# Nanobody variants against the aminodeoxychorismate synthase glutamine amidotransferase subunit

The target is the glutamine amidotransferase subunit of aminodeoxychorismate synthase from Bacteroidota.

Target sequence: MRIAIIDNYDSFTYNLFHIVEQYCDNCIVMRNNHVDWDELDTCDRIIFSPGPGLPSEVKVMGEILNKYAGQKAILGVCLGMQYIAEYYGARIYNLPEIIHGIPKVTLVTKPSEILFKNLPDTFNSGRYHSWAVSREQFPNCLSITSTDENEVIMSIRHKELDLCGVQFHPESIMTERGNLILKNWILA

Starting nanobody, numbered sequentially along the chain: EVQLVESGGGLVQPGGSLRLSCAASGFTDKNYKFGWFRQAPGQEREFVALINYDGSFIDYSDSAKGRFTISRDNAKNTVYLQMNSLKPEDTGVYFCAAKVTTTRGYYLILHTYWGQGTQVTVSS

This is the structural model for those sequences.
Amino acid sequence: MRIAIIDNYDSFTYNLFHIVEQYCDNCIVMRNNHVDWDELDTCDRIIFSPGPGLPSEVKVMGEILNKYAGQKAILGVCLGMQYIAEYYGARIYNLPEIIHGIPKVTLVTKPSEILFKNLPDTFNSGRYHSWAVSREQFPNCLSITSTDENEVIMSIRHKELDLCGVQFHPESIMTERGNLILKNWILA
Amino acid sequence: EVQLVESGGGLVQPGGSLRLSCAASGFTDKNYKFGWFRQAPGQEREFVALINYDGSFIDYSDSAKGRFTISRDNAKNTVYLQMNSLKPEDTGVYFCAAKVTTTRGYYLILHTYWGQGTQVTVSS
């Protein structure tokens, strides 16, 4: 099992890496402006990290999706989820209130979602974002798999391809069982 | 040459204790994490515990929390797993691992080295 983490210059990338290393033997962290395509081609799974700004500001994730969607498993975290959603036609909107470093409840809305295997239907999660994926005109090829108490999308899954994303930070200490969420994805 | 040698496995009754040891050699310093993993028959290898070089980072699986304690002795380059309140479901081969992180240009690269394993059997 080889996993690539595409680092969008995120302060949490080391926390993400520390969890991933528990469940795989080989992991490569590449910054989004220094992707080695030959190394990436040898990986089985790809994680898009959190990061600052908007999805449209990081074009390399689109190139990765163009090449590897349907061939490799891809997980998007925070910014990474927003990119996957936008890539498939979702819209991004600004939250009325910035969410920084306060645990918030996430509600599982699709119990069959493998990410949430052996998790309770509600759990606290760490969130650090001012943008969210809109429910308006949400793409038919994507499913919503969890929300917060205000119906903000917290996770998505592509209906046919091995592509999913979470808005919350499974690597945050504020996310209950975040290690298990990543384990469920890595070992799926 | 990198080598990891486990010891301390054996047969123990439920509720008993064992202390596993892993002697490491051939490592050139500092940026290693050591860990314990286990494999029951017919199952995938699973994480048990991980410790960084100075002990400032320690993590446990849910099944290990509160019962197992990982520690290390850097002078001996040895990592330990104290296993208390053992249950039949703790039965398996316990592997020592060294997780080495290096930088190559713009990459952060993980390599994992494995020991041969030591059998732990919890049975009445």
């Amino acid at each position: 099992m080889r996993i690539a983490i595409i680092d969008n210059y995120d302060s949490f990338t080391y926390n993400l890496f520390h969890i991933v290393e528990q469940y795989c033997d080989n992991c490569i962290v590449m910054r989004n402006n220094h992707v080695d395509w030959d190394e990436l081609d040898t990986c089985d799974r790809i994680i898009f990290s959190p990061g600052p700004g908007l999805p449209s500001e990081v074009k390399v994730m689109g190139e990765i999706l163009n090449k590897y969607a349907g061939q490799k498993a891809i997980l998007g975290v925070c910014l990474g989820m927003q990119y996957i959603a936008e890539y498939y036609g979702a819209r991004i909107y600004n939250l009325p209130e910035i969410i920084h470093g306060i645990p918030k409840v996430t509600l599982v809305t699709k119990p069959s979602e493998i990410l949430f295997k052996n998790l309770p239907d509600t759990f606290n999660s760490g969130r650090y974002h001012s943008w969210a994926v809109s429910r308006e005109q949400f793409p038919n090829c994507l499913s919503i798999t969890s929300t917060d108490e205000n119906e903000v999308i917290m996770s998505i899954r592509h209906k046919e391809l091995d592509l999913c994303g979470v808005q919350f930070h499974p690597e945050s200490i504020m996310t209950e069982r975040g290690n298990l969420i990543l384990k469920n994805w890595i070992l799926a | 040459e990198v080598q990891l040698v486990e010891s301390g496995g054996g047969l123990v009754q439920p509720g008993g204790s064992l202390r596993l040891s892993c002697a490491a050699s051939g490592f050139t310093d500092k940026n290693y994490k050591f860990g314990w993993f286990r494999q029951a028959p017919g199952q995938e290898r699973e994480f048990v515990a991980l410790i960084n070089y100075d002990g400032s980072f320690i993590d446990y699986s849910d099944s290990a929390k509160g019962r197992f304690t990982i520690s290390r002795d850097n002078a001996k380059n040895t990592v330990y797993l104290q296993m208390n309140s053992l249950k039949p479901e703790d039965t398996g081969v316990y592997f020592c691992a060294a997780k080495v992180t290096t930088t190559r240009g713009y990459y952060l690269i993980l390599h994992t080295y494995w020991g041969q394993g030591t059998q732990v059997t919890v049975s009445s």

All structures and outcomes here are computed rather than measured, and may be mistaken.

## CDR3 and CDR1

Problem: With the starting design as the reference, what does H111N in CDR3 do?

Solution: Predicted binding is essentially unchanged, and the reference stays. Histidine and asparagine both only graze the target's Asp25 and Asn26, which suggests that this side chain contributes little.

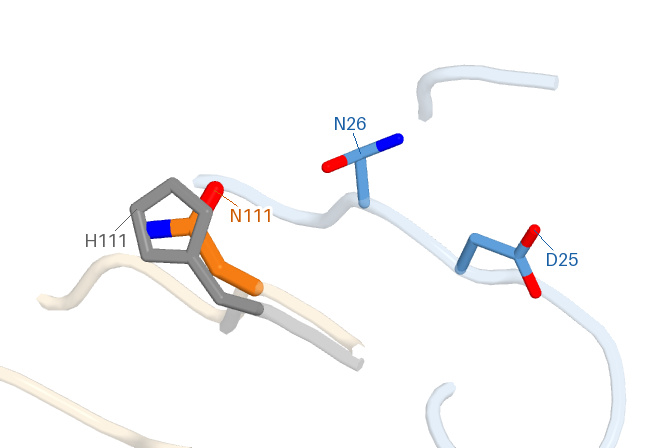
H111N near target Asp25 and Asn26, with the old side chain gray, the new one orange and target residues blue. The close-ups each come from a single predicted structure, whose polar contacts are dashed; the description keeps to bonds found in a majority of the models.

Problem: How does K33R/Y106H, spanning CDR1 and CDR3, compare with the reference?

Solution: It is far inferior by the score. In the reference, binder Lys33 hydrogen-bonds to target His18 and forms a salt bridge with target Glu21, while binder Tyr106 rests against target His34. The variant cannot be placed reliably on the target, and this pair alone cannot show which mutation is responsible.

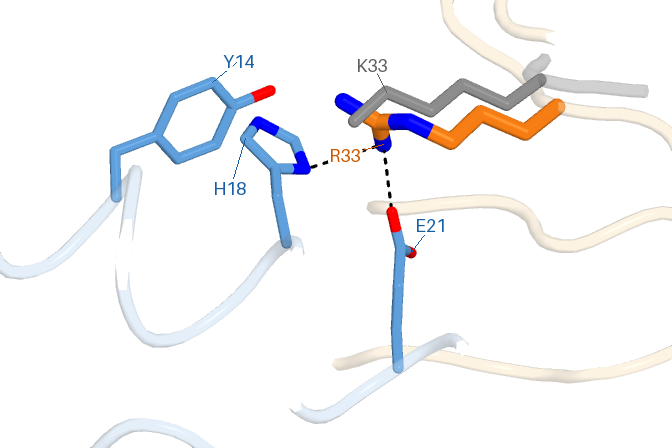
K33R with target Tyr14, His18 and Glu21.

Problem: What happens with K33R alone?

Solution: It is predicted to impair binding severely, again leaving no reliable complex. Arginine keeps the positive charge, so charge is evidently not enough. Its longer reach and broad guanidinium group may fit poorly beside His18 and Glu21 on the target's helix.

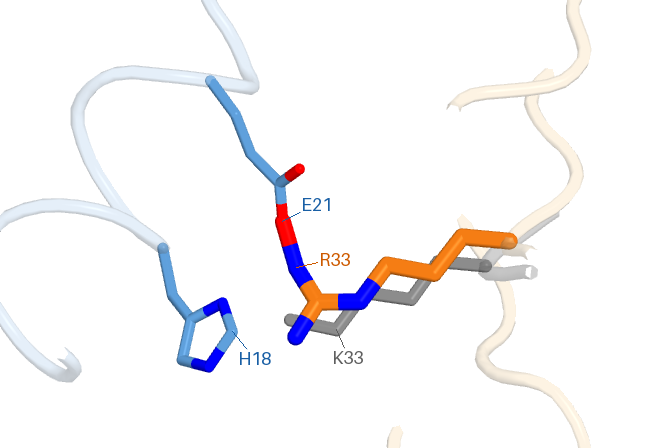
K33R with target His18 and Glu21.

Problem: What is the effect of L108G in CDR3?

Solution: The variant is far inferior by the score. Binder Leu108 lies against target Tyr14, Phe17 and Val29, and pairs its backbone with that of Val29. Glycine yields no dependable model, probably because it removes hydrophobic contact and loosens the backbone.

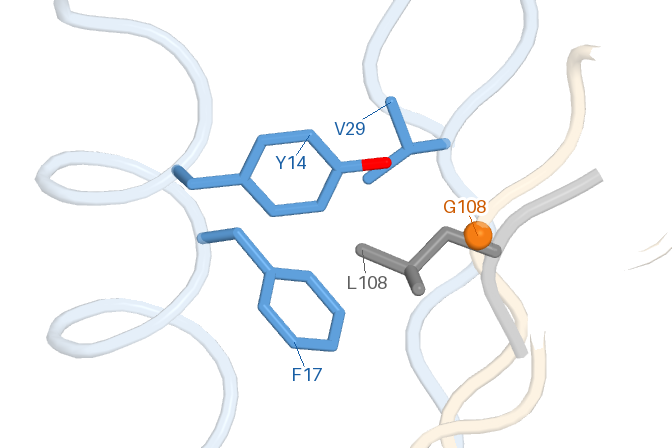
L108G with target Tyr14, Phe17 and Val29.

Problem: How does the CDR3 pair Y106D/H111N fare?

Solution: It is predicted to improve binding and becomes the reference. Binder Asp106 keeps tyrosine's contact with target His34 and adds a hydrogen bond to it, while Asn111 stays at the margin. Elsewhere, binder Trp114 gains a hydrogen bond to target Asp25, and binder Leu108 loses contact with target Tyr14. Since H111N alone is neutral, Y106D is the likelier source of the gain.

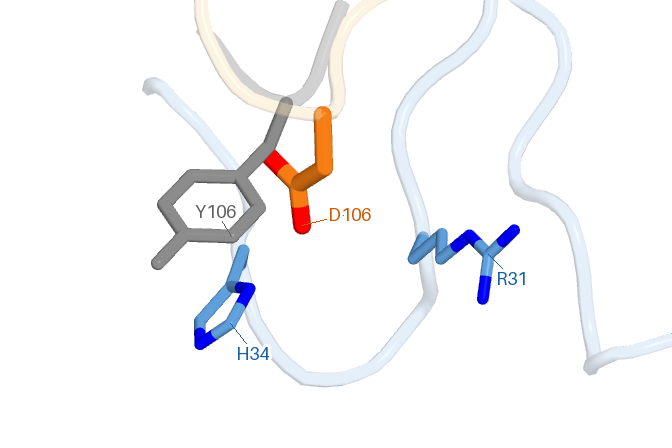
Y106D with target Arg31 and His34.

## CDR3 along the target's strand

Problem: What does L110F do to this reference?

Solution: A large impairment of binding is predicted. Binder Leu110 nestles among target Phe17, Glu21 and Cys27, where helix and strand meet, and shares a backbone hydrogen bond with Cys27. Phenylalanine gives no trustworthy placement here; its rigid ring may suit the space poorly.

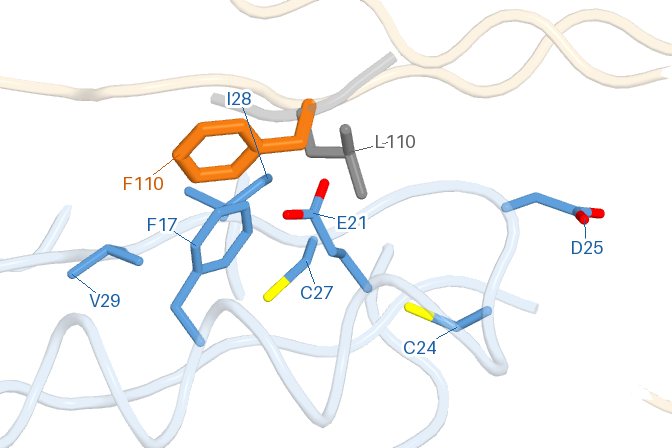
L110F with target Phe17, Glu21, Cys27 and neighbors.

Problem: What follows from L50V/L110W, in CDR2 and CDR3?

Solution: This variant is far inferior by the score. Binder Leu50 only brushes target Glu21 in this reference, whereas Leu110 is closely surrounded. That makes the bulky tryptophan the stronger suspect, but the complex is uncertain and the mutations are not separated.

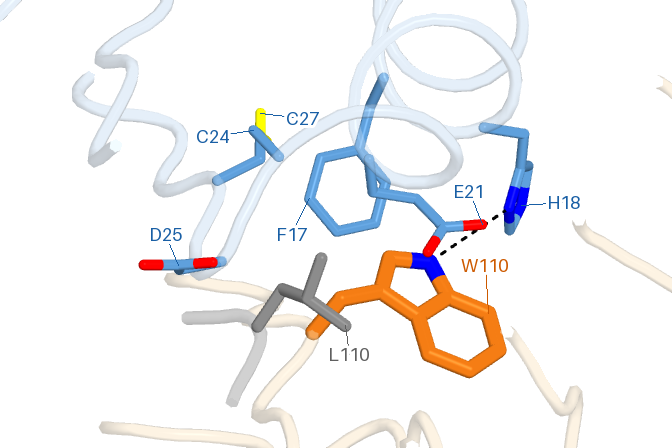
L110W with target Phe17, His18, Glu21, Cys27 and neighbors.

Problem: How does R104N/L110Y, both in CDR3, compare?

Solution: It is predicted to impair binding greatly, with no reliable bound structure. It removes binder Arg104, which forms salt bridges with target Asp36 and Glu39, and puts another ring in place of Leu110. Lost charge pairing, poor fit or both could be responsible.

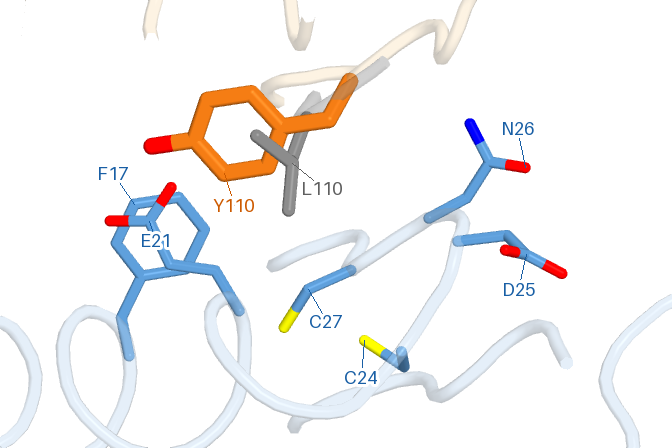
L110Y with target Phe17, Glu21, Cys27 and neighbors.

Problem: What does L108E do?

Solution: By the score it is far inferior, and its placement is unresolved. Binder Leu108 covers target Phe17 and Val29, a nonpolar surface that would offer a carboxylate little compensation for shedding water. Together with the glycine result, this suggests a need for a hydrophobic side chain.

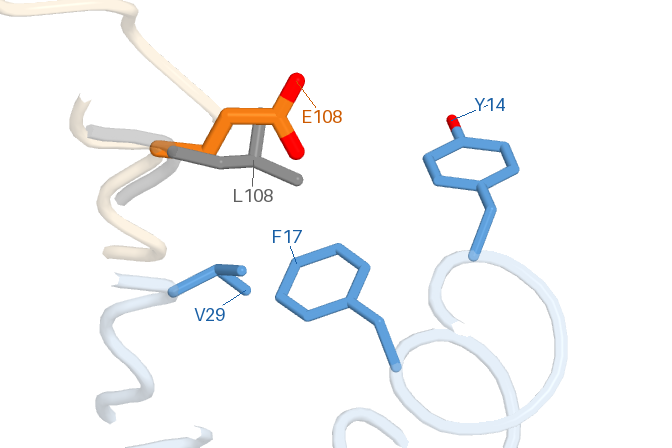
L108E with target Tyr14, Phe17 and Val29.

Problem: What is the effect of T112Y, farther along CDR3?

Solution: The mutation is predicted to impair binding sharply. Binder Thr112 sits against Asp25 in a target loop, hydrogen-bonding to its backbone through both main chain and side chain. Tyrosine holds its hydroxyl much farther out and probably cannot reproduce this arrangement, though no dependable model confirms that.

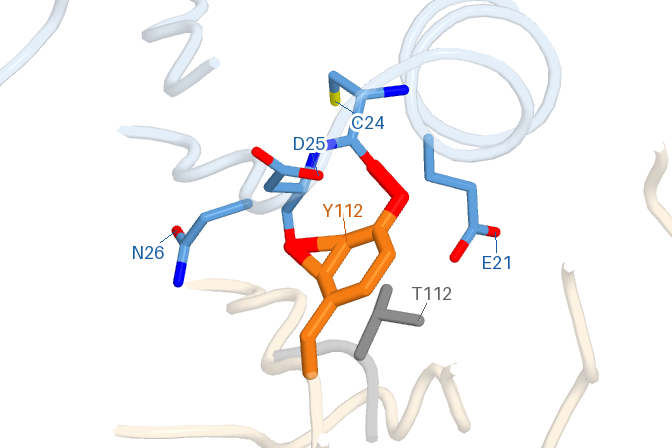
T112Y with target Glu21, Cys24, Asp25 and Asn26.

## Around the target's helix

Problem: How does F57E in CDR2 fare?

Solution: It is far superior by the score and is carried forward in the new reference. Binder Phe57 has no consistent target contact, and Glu57 only skims target Tyr14 and His18. Binder Lys33 gains packing against target Glu21, as does binder Leu110 against target Asp25. Meanwhile binder Asp59 loses its hydrogen bond to target Gln22, and binder Lys99 its packing against Glu21. These shifts do not explain so large a gain.

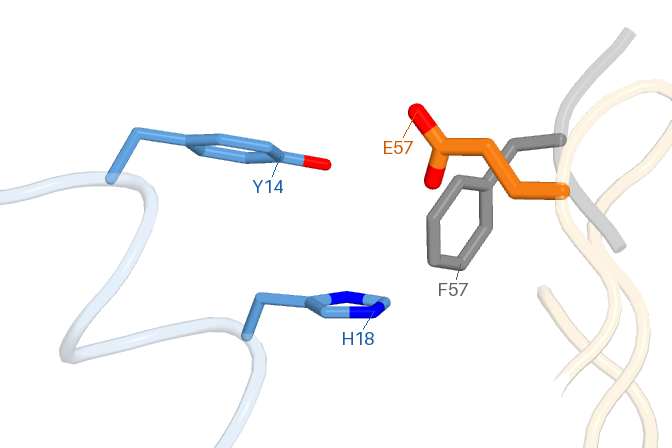
F57E with target Tyr14 and His18.

Problem: What happens with K33D in CDR1?

Solution: It is predicted to impair binding severely. Binder Lys33 bonds to target His18 and Glu21, whereas Asp33 loses those bonds and sets a negative charge near Glu21, probably turning attraction into repulsion. The hydrogen bond from binder Trp114 to target Asp25 also disappears.

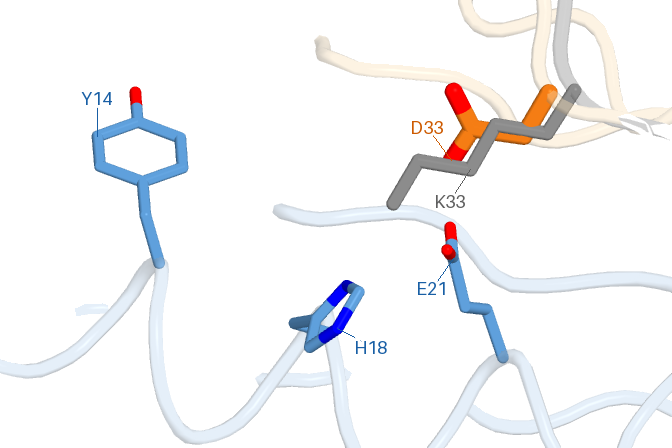
K33D with target Tyr14, His18 and Glu21.

Problem: What does L110W do on its own?

Solution: The result is far inferior by the score. Binder Leu110 now contacts target Phe17, Glu21, Asp25 and Cys27, and tryptophan alone is enough to leave the complex unresolved. The indole is probably too large for this site.

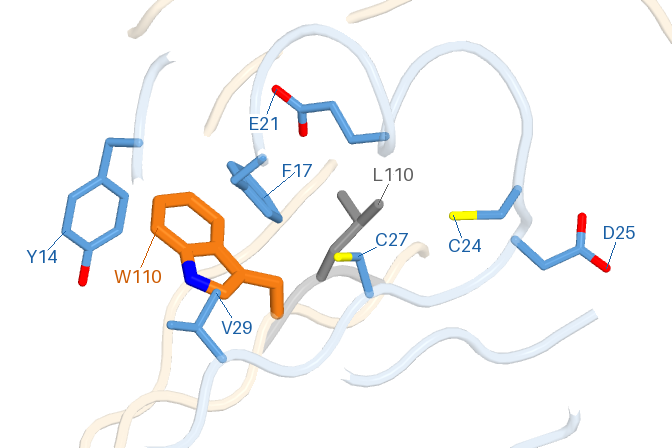
L110W with target Phe17, Glu21, Asp25, Cys27 and neighbors.

Problem: How does the CDR2 pair L50S/D59E compare?

Solution: It is predicted to impair binding. Binder Ser50 gives up leucine's contact with target Glu21, and binder Glu59 merely grazes target His18, to which Asp59 hydrogen-bonds. Binder Lys33 also loses its bond to His18 and its packing against Glu21, and framework Phe47 parts from target Gln22. The hold on the helix seems to loosen, through either mutation or both.

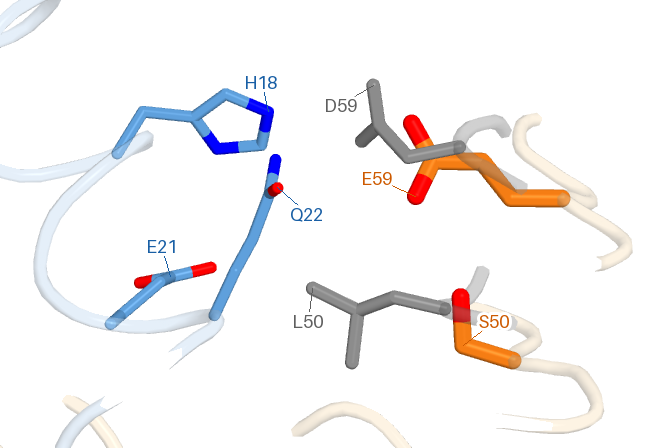
L50S/D59E with target His18, Glu21 and Gln22.

## CDR3 at the target's His34 loop and nearby strand

Problem: What is the effect of D106Q?

Solution: The variant is inferior by the score. Binder Gln106 still touches target His34 but lacks aspartate's hydrogen bond, and neighboring binder Tyr107 loses a hydrogen bond and packing with that histidine. A short carboxylate may position this stretch of CDR3 better.

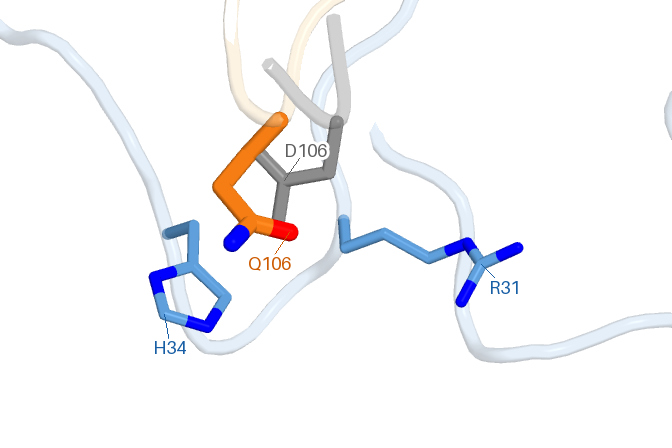
D106Q with target Arg31 and His34.

Problem: What follows from D106F/L108I?

Solution: The pair is predicted to impair binding. Binder Phe106 meets target His34 without a hydrogen bond, and binder Ile108 keeps target Val29 but loses Phe17. Binder Thr101 also loses Phe17, and binder Tyr107 gives up contacts with His34. Either mutation could contribute.

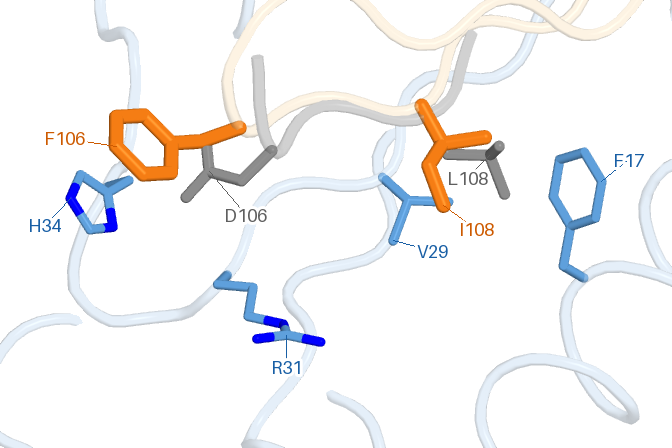
D106F/L108I with target Phe17, Val29, Arg31 and His34.

Problem: How does Y107F/L110F fare?

Solution: It is far inferior by the score. Without the hydroxyl, binder Phe107 loses tyrosine's hydrogen bonds to target His34, though it still lies against Met30, His34 and Asp36 and adds Ile28. Binder Phe110 keeps leucine's contacts and adds target Cys24 and Asn26, so wider contact need not mean better fit. Because L110F alone fares very poorly in an earlier reference, the cost of Y107F remains unknown.

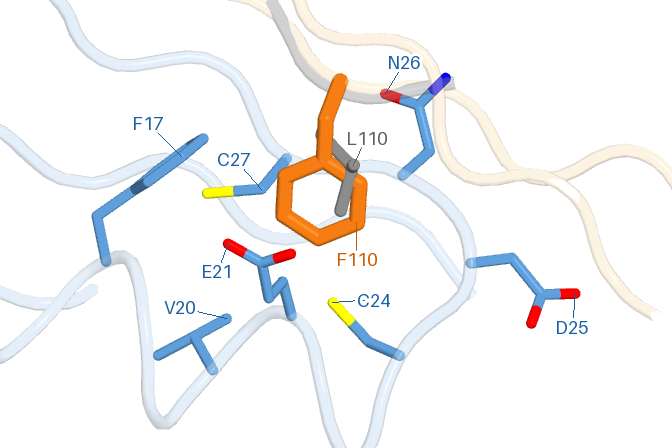
L110F with target Phe17, Glu21, Cys24, Asn26, Cys27 and neighbors.

Problem: What does D106N do?

Solution: It is predicted to impair binding. Binder Asn106 touches target His34 without the hydrogen bond. Binder Tyr107 loses a bond and packing there while gaining a bond to target Asp36, and binder Leu110 loses target Asp25. Asparagine is nearly aspartate's size, so the carboxylate itself probably matters.

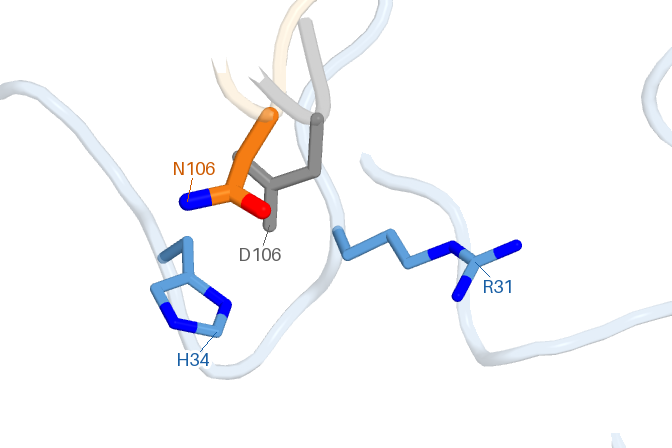
D106N with target Arg31 and His34.

## The whole interface

The best design carries F57E/Y106D/H111N. It is far superior to the start by the score, and its interface is modelled with confidence.

Final sequence: EVQLVESGGGLVQPGGSLRLSCAASGFTDKNYKFGWFRQAPGQEREFVALINYDGSEIDYSDSAKGRFTISRDNAKNTVYLQMNSLKPEDTGVYFCAAKVTTTRGDYLILNTYWGQGTQVTVSS

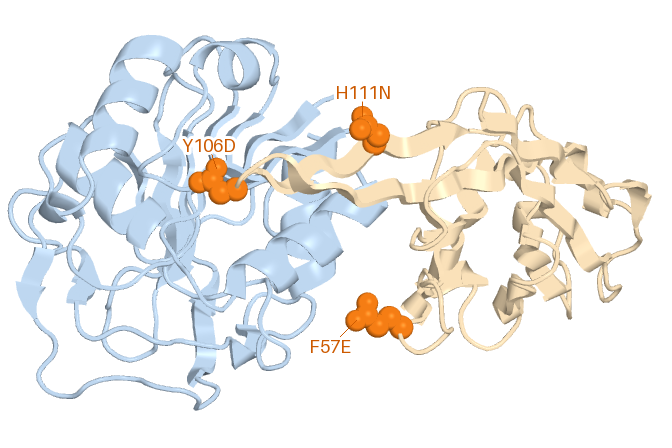
The final complex, with the target pale blue, the binder pale orange and side chains that differ from the start as orange spheres.

The predictions favor a CDR3 whose backbone at positions 108, 110 and 112 pairs with target Val29, Cys27 and Asp25. They prefer leucine at 108 and 110, both against target Phe17, and compact threonine at 112. At target His34, they favor binder Asp106, with Tyr107 hydrogen-bonding alongside it.

On the target's helix, they favor binder Lys33 against His18 and Glu21, supported by the binder's Leu50 and Asp59 pair. Glutamate is strongly preferred to phenylalanine at binder position 57, for unclear reasons, while 111 accepts histidine or asparagine.

They disfavor aromatic rings at binder position 110, tyrosine at 112, glycine or glutamate at 108, neutral amides at 106, and either arginine or aspartate at 33.